# Minibinder mutations against a protein from *Paramuricea clavata*

The target was an unnamed protein, or possibly one domain of it, from the coral *Paramuricea clavata*. The binder was a 72-residue miniprotein.

Target sequence: MATNGIPNSEKFTTICVKLSRNTPADKLKQLKFLLQDVTSEIDFHDEKLFLDLIAKLEAKEILNRDSPGRNEALLLCEMFDAISLHGLANEICSEFKVEKGNIYFVICTGYT

Starting binder sequence: SSSLIFFIITPKRPLSDEDRRKLREIIKTIRRIGRNSPKGSGLPSFLKSILIRLLKEKGIEVNEVEAEEVPQ

Predicted complex (target, then binder):
Amino acid sequence: MATNGIPNSEKFTTICVKLSRNTPADKLKQLKFLLQDVTSEIDFHDEKLFLDLIAKLEAKEILNRDSPGRNEALLLCEMFDAISLHGLANEICSEFKVEKGNIYFVICTGYT
Amino acid sequence: SSSLIFFIITPKRPLSDEDRRKLREIIKTIRRIGRNSPKGSGLPSFLKSILIRLLKEKGIEVNEVEAEEVPQ
């Protein structure tokens, strides 16, 4: 029984597949829009699956799929809250039990 | 030349679902203020101080708040 859930690669892959199956196209579009604010160096264009977005975030070293930890789980929770899929966001945080005491979030500067 | 500001909140106790809902509203406010603030190296400290004030206002007790600029 996991008492202090640090996500491993198996749990992370499983939740990402679930998120991919449960993220409708309109919400995926919202994710792409938000992620363009997070990193202007990635062009989110033809991705049809949430898993494709994960791969691009990994390429920019925002996510580490080989050794996923609390930051990856919290980033996913933040992303899904931002697109108002709060049930999925709550499930991510509950599933991984990632640092009940610590909360992470990121903002992108949107000015110049 | 975009940048990310990474925030870490260390609450005194685990957040309930209600506290997490309040926190999401606080995060929206921080994002709005950040978008309307002048560019500068002092922006993380400025947003951190506002975040601390909003957390206190909403009754979310914290031990520590950190803000870290991550260029890239």
């Amino acid at each position: 029984m996991a008492t202090n859930g640090i996500p491993n690669s198996e749990k992370f892959t499983t939740i990402c597949v679930k998120l991919s199956r449960n993220t409708p196209a309109d919400k995926l579009k919202q994710l792409k829009f938000l992620l363009q604010d997070v990193t202007s160096e990635i062009d989110f264009h033809d991705e049809k699956l949430f898993l494709d977005l994960i791969a691009k975030l990994e390429a920019k070293e925002i996510l580490n799929r080989d050794s996923p930890g609390r930051n990856e789980a919290l980033l996913l929770c933040e992303m899904f809250d931002a697109i108002s899929l709060h049930g999925l966001a709550n499930e991510i945080c509950s599933e991984f039990k990632v640092e009940k005491g610590n909360i992470y979030f990121v903002i992108c500067t949107g000015y110049t | 030349s975009s940048s990310l500001i990474f925030f870490i909140i260390t609450p005194k106790r685990p957040l309930s679902d209600e506290d997490r809902r309040k926190l999401r509203e606080i995060i929206k406010t921080i994002r709005r203020i950040g978008r309307n603030s002048p560019k500068g190296s002092g922006l993380p400290s400025f947003l951190k101080s506002i975040l601390i004030r909003l957390l206190k206002e909403k009754g979310i007790e914290v031990n520590e708040v950190e803000a870290e600029e991550v260029p890239q």

The target site comprised a largely hydrophobic stretch of strand from Ile103 to Thr112, neighbouring loops, and helices bearing the acidic residues Asp37, Glu78 and Asp81. All structures and binding outcomes were computational estimates, and none was measured.

Each mutant was compared with its parent, the best design up to that point. Mutations always refer to the binder, and their contact partners to the target. The starting binder had no reliably predicted position on the target.

## The first strand and first helix

The first mutant combined Ser3→Asp and Phe6→Pro in the first strand with Arg24→Lys in the first helix, none of which had defined contacts. It was predicted to bind more weakly, although the comparison was between two uncertain models. Proline lacks a backbone NH and generally suits strands poorly, but its effect was not isolated.

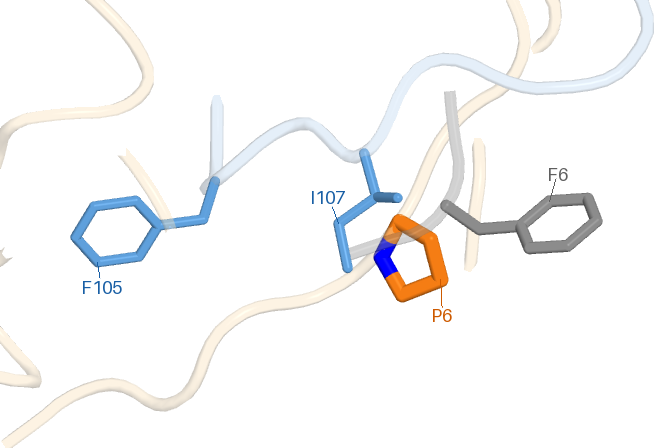
Phe6→Pro near target Phe105 and Ile107 with the binders superposed, showing the old side chain in gray, the new one in orange and target residues in blue. Only one of the repeated predictions is pictured each time, with dashes for its possible hydrogen bonds; the discussion ignores those that don't recur across predictions.

Arg24→Tyr was paired with the loop mutation Gly40→Ser, again at positions without defined partners. The pair was predicted to boost binding, and this mutant became the parent. It adopted a defined binding mode, with its first strand running alongside the target strand. Tyr24 only grazed target Asp81 and Ser40 made no consistent contact, so their own interactions did not explain the gain.

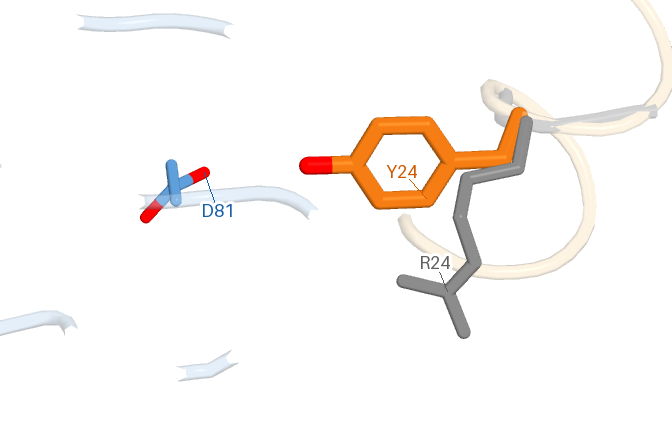
Arg24→Tyr beside target Asp81, with the binders superposed.

Lys28→Ser shortened a first-helix residue that had brushed target Asp37. Weaker binding was predicted, and the parent was kept. Ser28 hydrogen-bonded to Asp37, and binder Phe6 gained contact with target Tyr104. These additions did not account for the decline, though removing a positive charge near an acidic residue may have contributed.

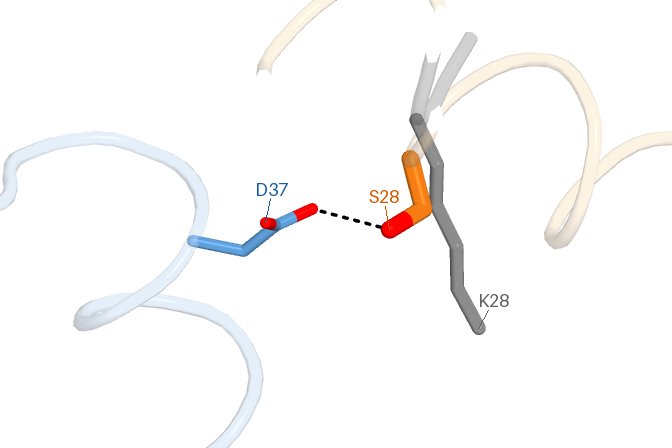
Lys28→Ser beside target Asp37.

## The paired strands and flanking helices

Ser3→Arg and Leu4→Val were introduced together. Ser3 had hydrogen-bonded through its backbone to target Thr109, and Leu4 had nestled among target Ile62, Val106 and Cys108. The mutations were predicted to diminish binding greatly, and no dependable complex emerged. The shorter valine may have underfilled this hydrophobic patch, but it was never tested alone.

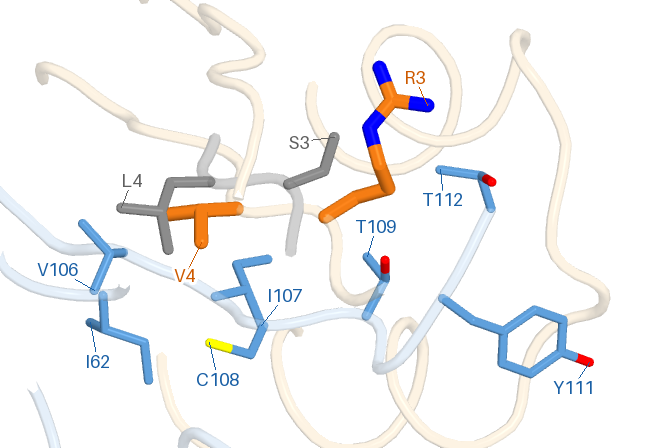
Ser3→Arg and Leu4→Val near target Ile62, Val106, Cys108 and Thr109.

Ser2→Gly and Arg20→Gln altered a strand residue resting against target Tyr111 and a helix residue salt-bridged to target Asp81. This mutant was predicted to bind far more weakly, and its placement became uncertain. Either a more flexible strand end or the lost charge pair could have been responsible.

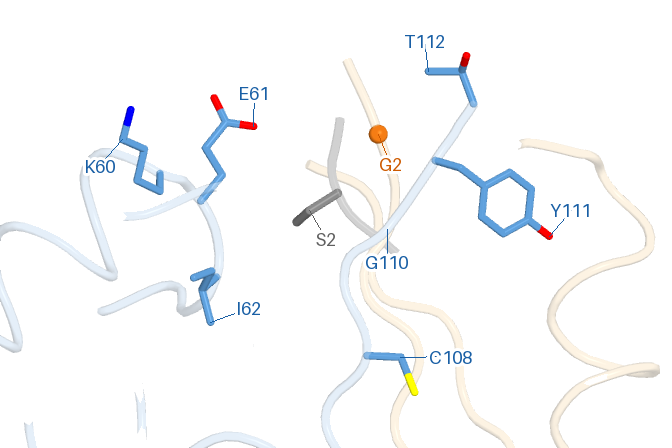
Ser2→Gly near target Glu61, Ile62 and Tyr111.

The next mutant carried Ile9→Phe and Arg35→Gln. Ile9 had paired with the backbone of target Ile103 and leaned on target Phe105, while Arg35 had engaged both the backbone and the carboxylate of target Asp37. Predicted binding fell sharply, and the model no longer settled on a binding mode. A ring might have crowded Phe105, and neutral glutamine could not have maintained the salt bridge.

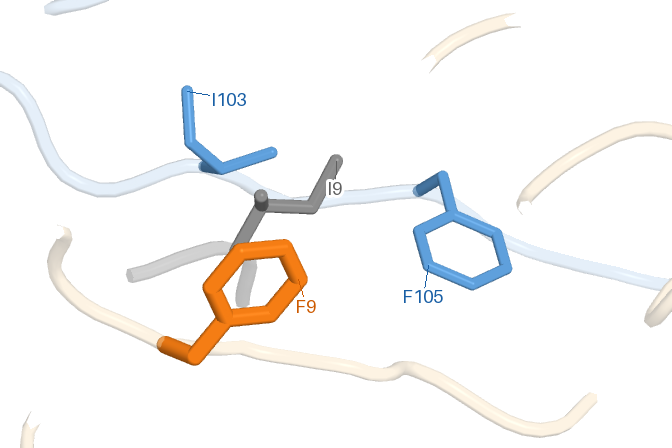
Ile9→Phe beside target Ile103 and Phe105.

Ile8→Tyr enlarged a strand residue lying against target Asn102 and Tyr104. This single mutation was predicted to diminish binding severely, leaving the binder without a clear position. The space beside Tyr104 may have been too small for another ring, or better suited to a β-branched side chain.

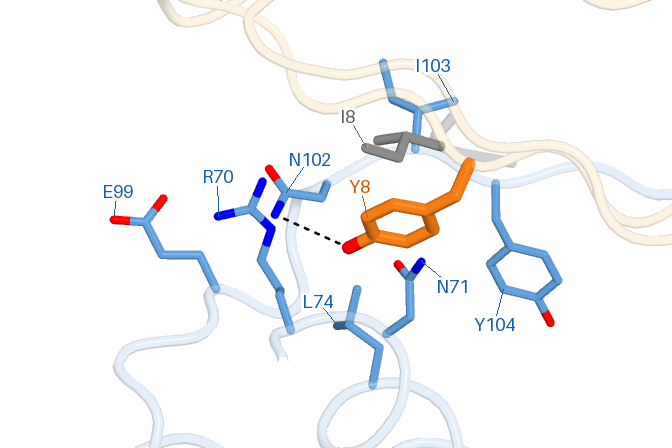
Ile8→Tyr near target Asn102, Ile103 and Tyr104.

Leu4→Trp, Phe7→Trp and Ile27→Met were then combined. Leu4 had occupied the target's Ile62, Val106 and Cys108 patch. Phe7 had paired with the backbone of target Phe105 and touched both that ring and Ile107, and helical Ile27 had also met Phe105. Much weaker binding was predicted, with no reliable arrangement of the chains. The bulky tryptophans plausibly overfilled the interface, although no single mutation could be blamed.

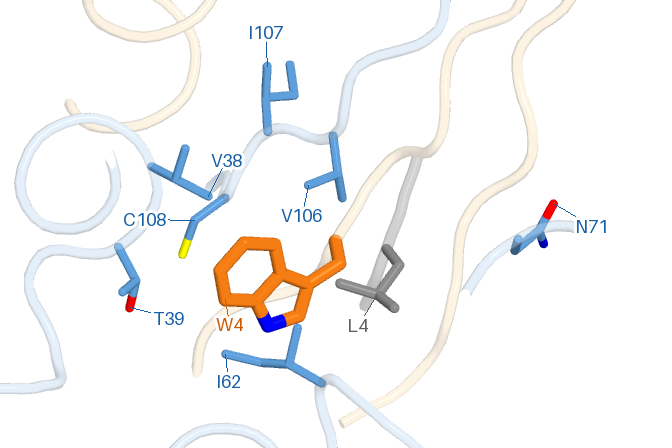
Leu4→Trp near target Ile62, Val106 and Cys108.

Leu43→Tyr changed a second-helix residue that sat against target Thr109. The mutant was predicted to bind much more weakly and could not be placed with confidence. A longer, rigid ring with a polar tip probably fitted this spot less well than leucine.

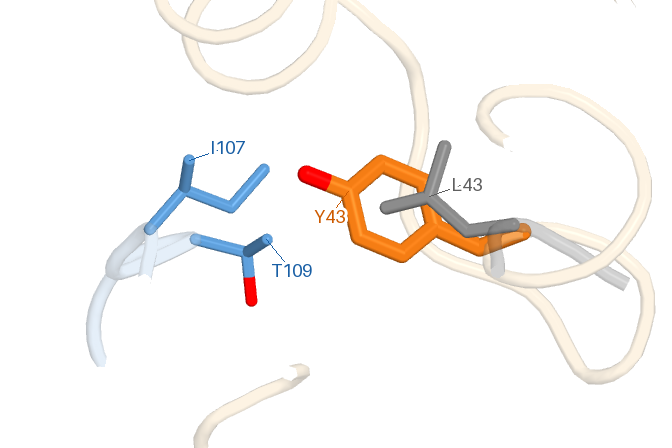
Leu43→Tyr near target Ile107 and Thr109, with the binders superposed.

Ser3→Arg and Lys28→Ser were revisited alongside Ile8→Thr. In the parent, Ser3 had bonded to target Thr109, Ile8 had touched target Asn102 and Tyr104, and Lys28 had grazed target Asp37. The combination was predicted to bind more tightly and became the new parent. All three positions kept those contacts, while binder Val70 lost contact with target Asn71. Threonine retains a strand-favoring β-branch and may have suited the polar surroundings of Asn102, but the contacts did not explain the gain. Arg3 and Ser28 had each appeared in a poorer mutant, so their value may have depended on context.

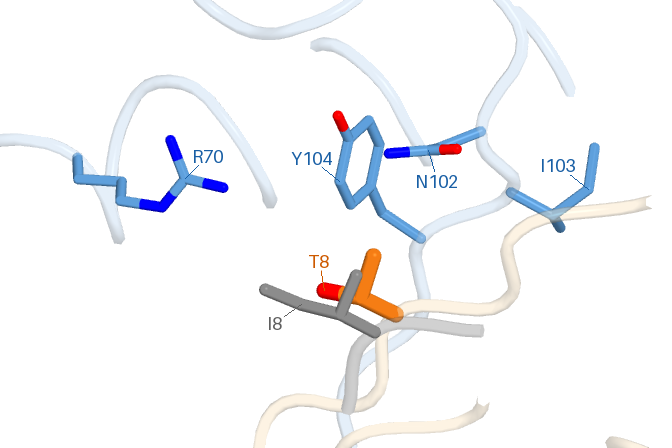
Ile8→Thr beside target Asn102 and Tyr104.

Ile9→Asn placed a polar group where isoleucine had paired with target Ile103 and covered target Phe105. It was predicted to diminish binding markedly, and the defined binding mode disappeared. Asparagine favors strands less and offers little nonpolar surface. Taken with the earlier mutant containing Phe9, this suggested a preference for a branched aliphatic residue.

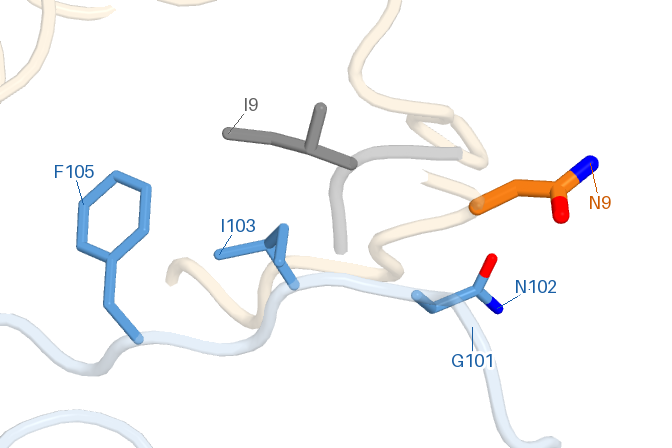
Ile9→Asn near target Ile103 and Phe105, with the binders superposed.

## The Asp37 region and the strand terminus

Arg3→Gln was combined with Arg31→Met. Arg3 had made backbone hydrogen bonds to target Thr109. Arg31 had formed salt bridges with target Asp37 and Glu78, bonded to the Val106 backbone and lain against Val38 and Ile107. A large loss of binding was predicted. Gln3 preserved the backbone bonds and added packing with Thr109, whereas Met31 retained only the Ile107 contact. Binder Leu4 left target Ile62, and binder Phe6 shifted from target Asn71 and Leu74 to Arg70. Loss of the Arg31 polar network was the likelier cause, since methionine can mimic only arginine's nonpolar stem.

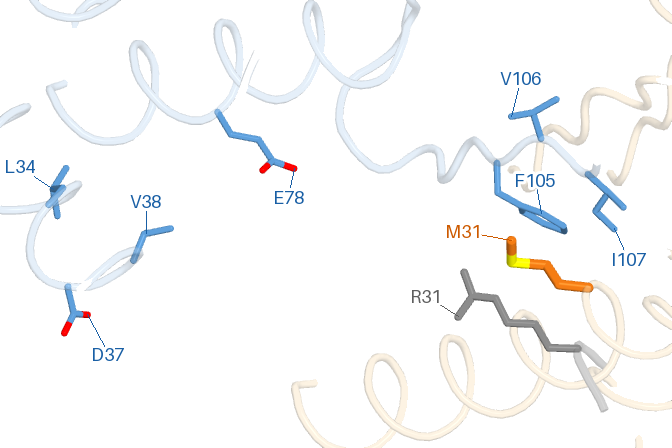
Arg31→Met among target Asp37, Val38, Glu78, Val106 and Ile107.

Ser2→Pro replaced a residue that, in this parent, only skimmed target Glu41, Cys108 and Gly110. The mutation was predicted to boost binding substantially and was carried forward. Pro2 settled against target Glu61, Ile62 and Tyr111. Binder Ser1 gained backbone hydrogen bonds to target Thr112, and binder Arg3 exchanged a bond to Thr109 for backbone pairing with Gly110. The rigid ring probably both filled a niche and oriented the terminus to extend the strand pairing.

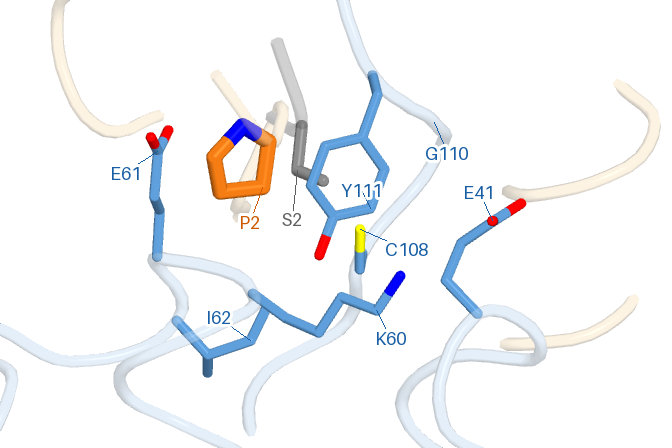
Ser2→Pro near target Glu61, Ile62 and Tyr111.

The following mutant carried Pro2→Asn, Ile5→Val and Ser28→Arg. Pro2 had occupied the niche beside target Tyr111, Ile5 had paired with and rested on target Ile107, and Ser28 had hydrogen-bonded to target Asp37. This design was predicted to bind far more weakly. Asn2 bonded to the target Lys60 backbone, Val5 kept Ile107 and reached Thr109, and Arg28 formed a salt bridge with Asp37. Binder Gly34 and Pro38 also gained contacts with target Gly110 and Tyr111, respectively. However, the terminal bonds from Ser1 to Thr112 and from Arg3 to Gly110 vanished, which probably outweighed these additions.

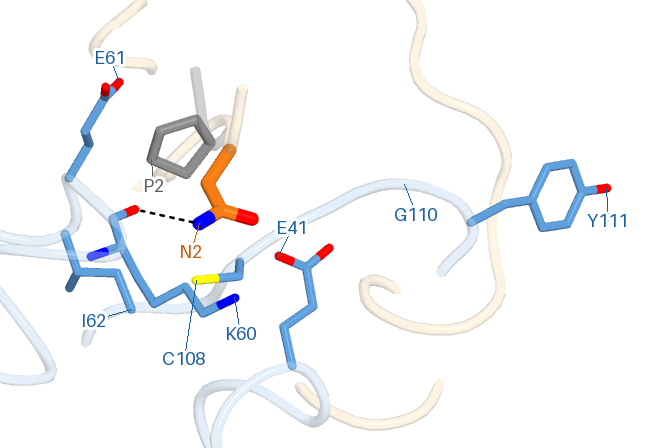
Pro2→Asn near target Lys60, Glu61, Ile62 and Tyr111.

Pro2→Leu and Arg3→Ser changed the proline lying against target Glu61, Ile62 and Tyr111 and the arginine touching target Thr109, Gly110 and Thr112. The pair was predicted to diminish binding greatly. Leu2 contacted target Glu41, Ile62 and Cys108 and bonded through its backbone to Tyr111, while Ser3 bonded only to Thr109. Binder Ile5 gained contact with Thr109, but binder Ser1 released Thr112 and Lys39 lost its bond to Thr109. Hydrophobicity at position 2 thus seemed insufficient without proline's backbone constraint, although the loss of Arg3 may also have mattered.

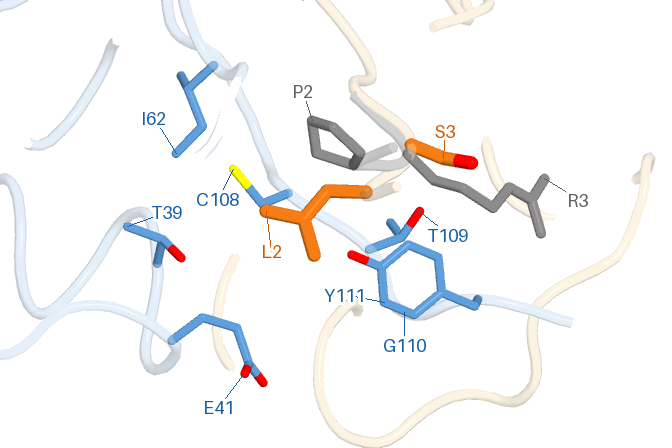
Pro2→Leu and Arg3→Ser near target Glu41, Ile62, Thr109 and Tyr111.

## The second helix

Leu47→His altered a residue that had made only slight contact with target Ile107. Binding was predicted to be much weaker. His47 lay more fully against Ile107, and binder Ser1 and Arg3 gained contacts with target Glu61 and Gly110. However, binder Ile30 moved from target Phe105 to Ile107, Arg31 lost its salt bridge to target Asp37, and Lys39 lost its bond to target Thr109. The polar ring may have disturbed the packing that positioned the binder's helices.

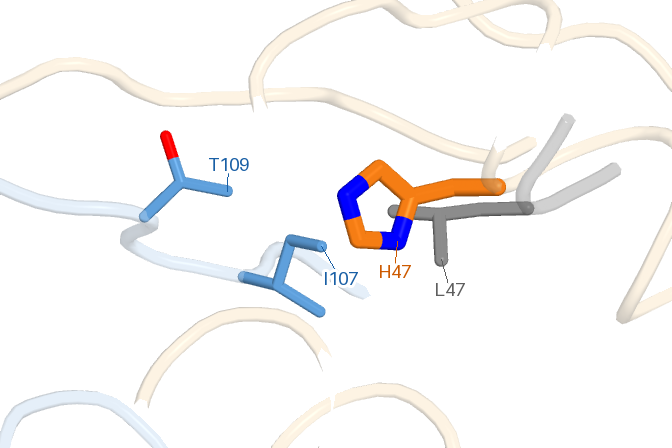
Leu47→His near target Ile107 and Thr109.

## The complete interface

The best design was the Ser2→Pro mutant, which also inherited Ser3→Arg, Ile8→Thr, Arg24→Tyr, Lys28→Ser and Gly40→Ser. It had a confidently modelled interface and was predicted to bind far more tightly than the starting binder.

Final binder sequence: SPRLIFFTITPKRPLSDEDRRKLYEIISTIRRIGRNSPKSSGLPSFLKSILIRLLKEKGIEVNEVEAEEVPQ

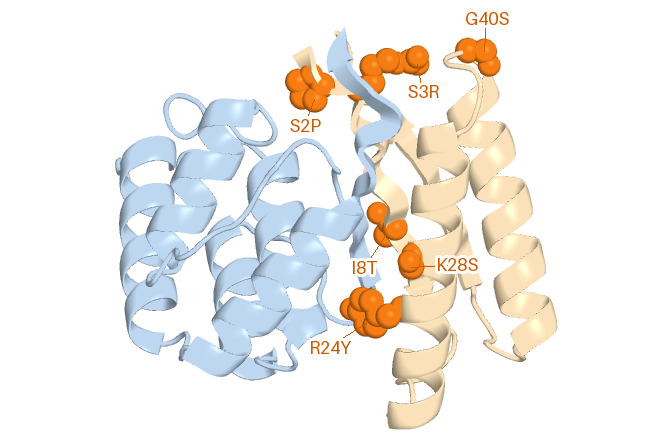
The final complex, with the target in pale blue, the binder in pale orange and side chains differing from the start as orange spheres.

The predictions favored a binder strand paired along target Ile103 to Thr112 through the backbones of residues 1, 3, 5, 7 and 9. Proline suited binder position 2, beside target Ile62 and Tyr111. Leucine at 4, a small β-branched residue at 8 and isoleucine at 9 appeared to fit their surroundings, with Phe6 lying against target Leu74 and Val106. Binder Ile5, Phe7, Ile27, Ile30 and Leu51 supplied hydrophobic cover for target Phe105 and Ile107, and leucine was preferred at 43 and 47. Arginine at 31 complemented target Asp37 and Glu78, supported by Ser28 and Arg35 near Asp37.

The predictions disfavored larger rings at the closely fitted strand positions and at 43, polar replacements at 9 and 47, and mutants that removed the arginines facing the acidic helices. Several of these preferences rested on combined mutations and remained tentative. New local contacts were not favored when they came at the expense of the terminal strand pairing or the Arg31 network.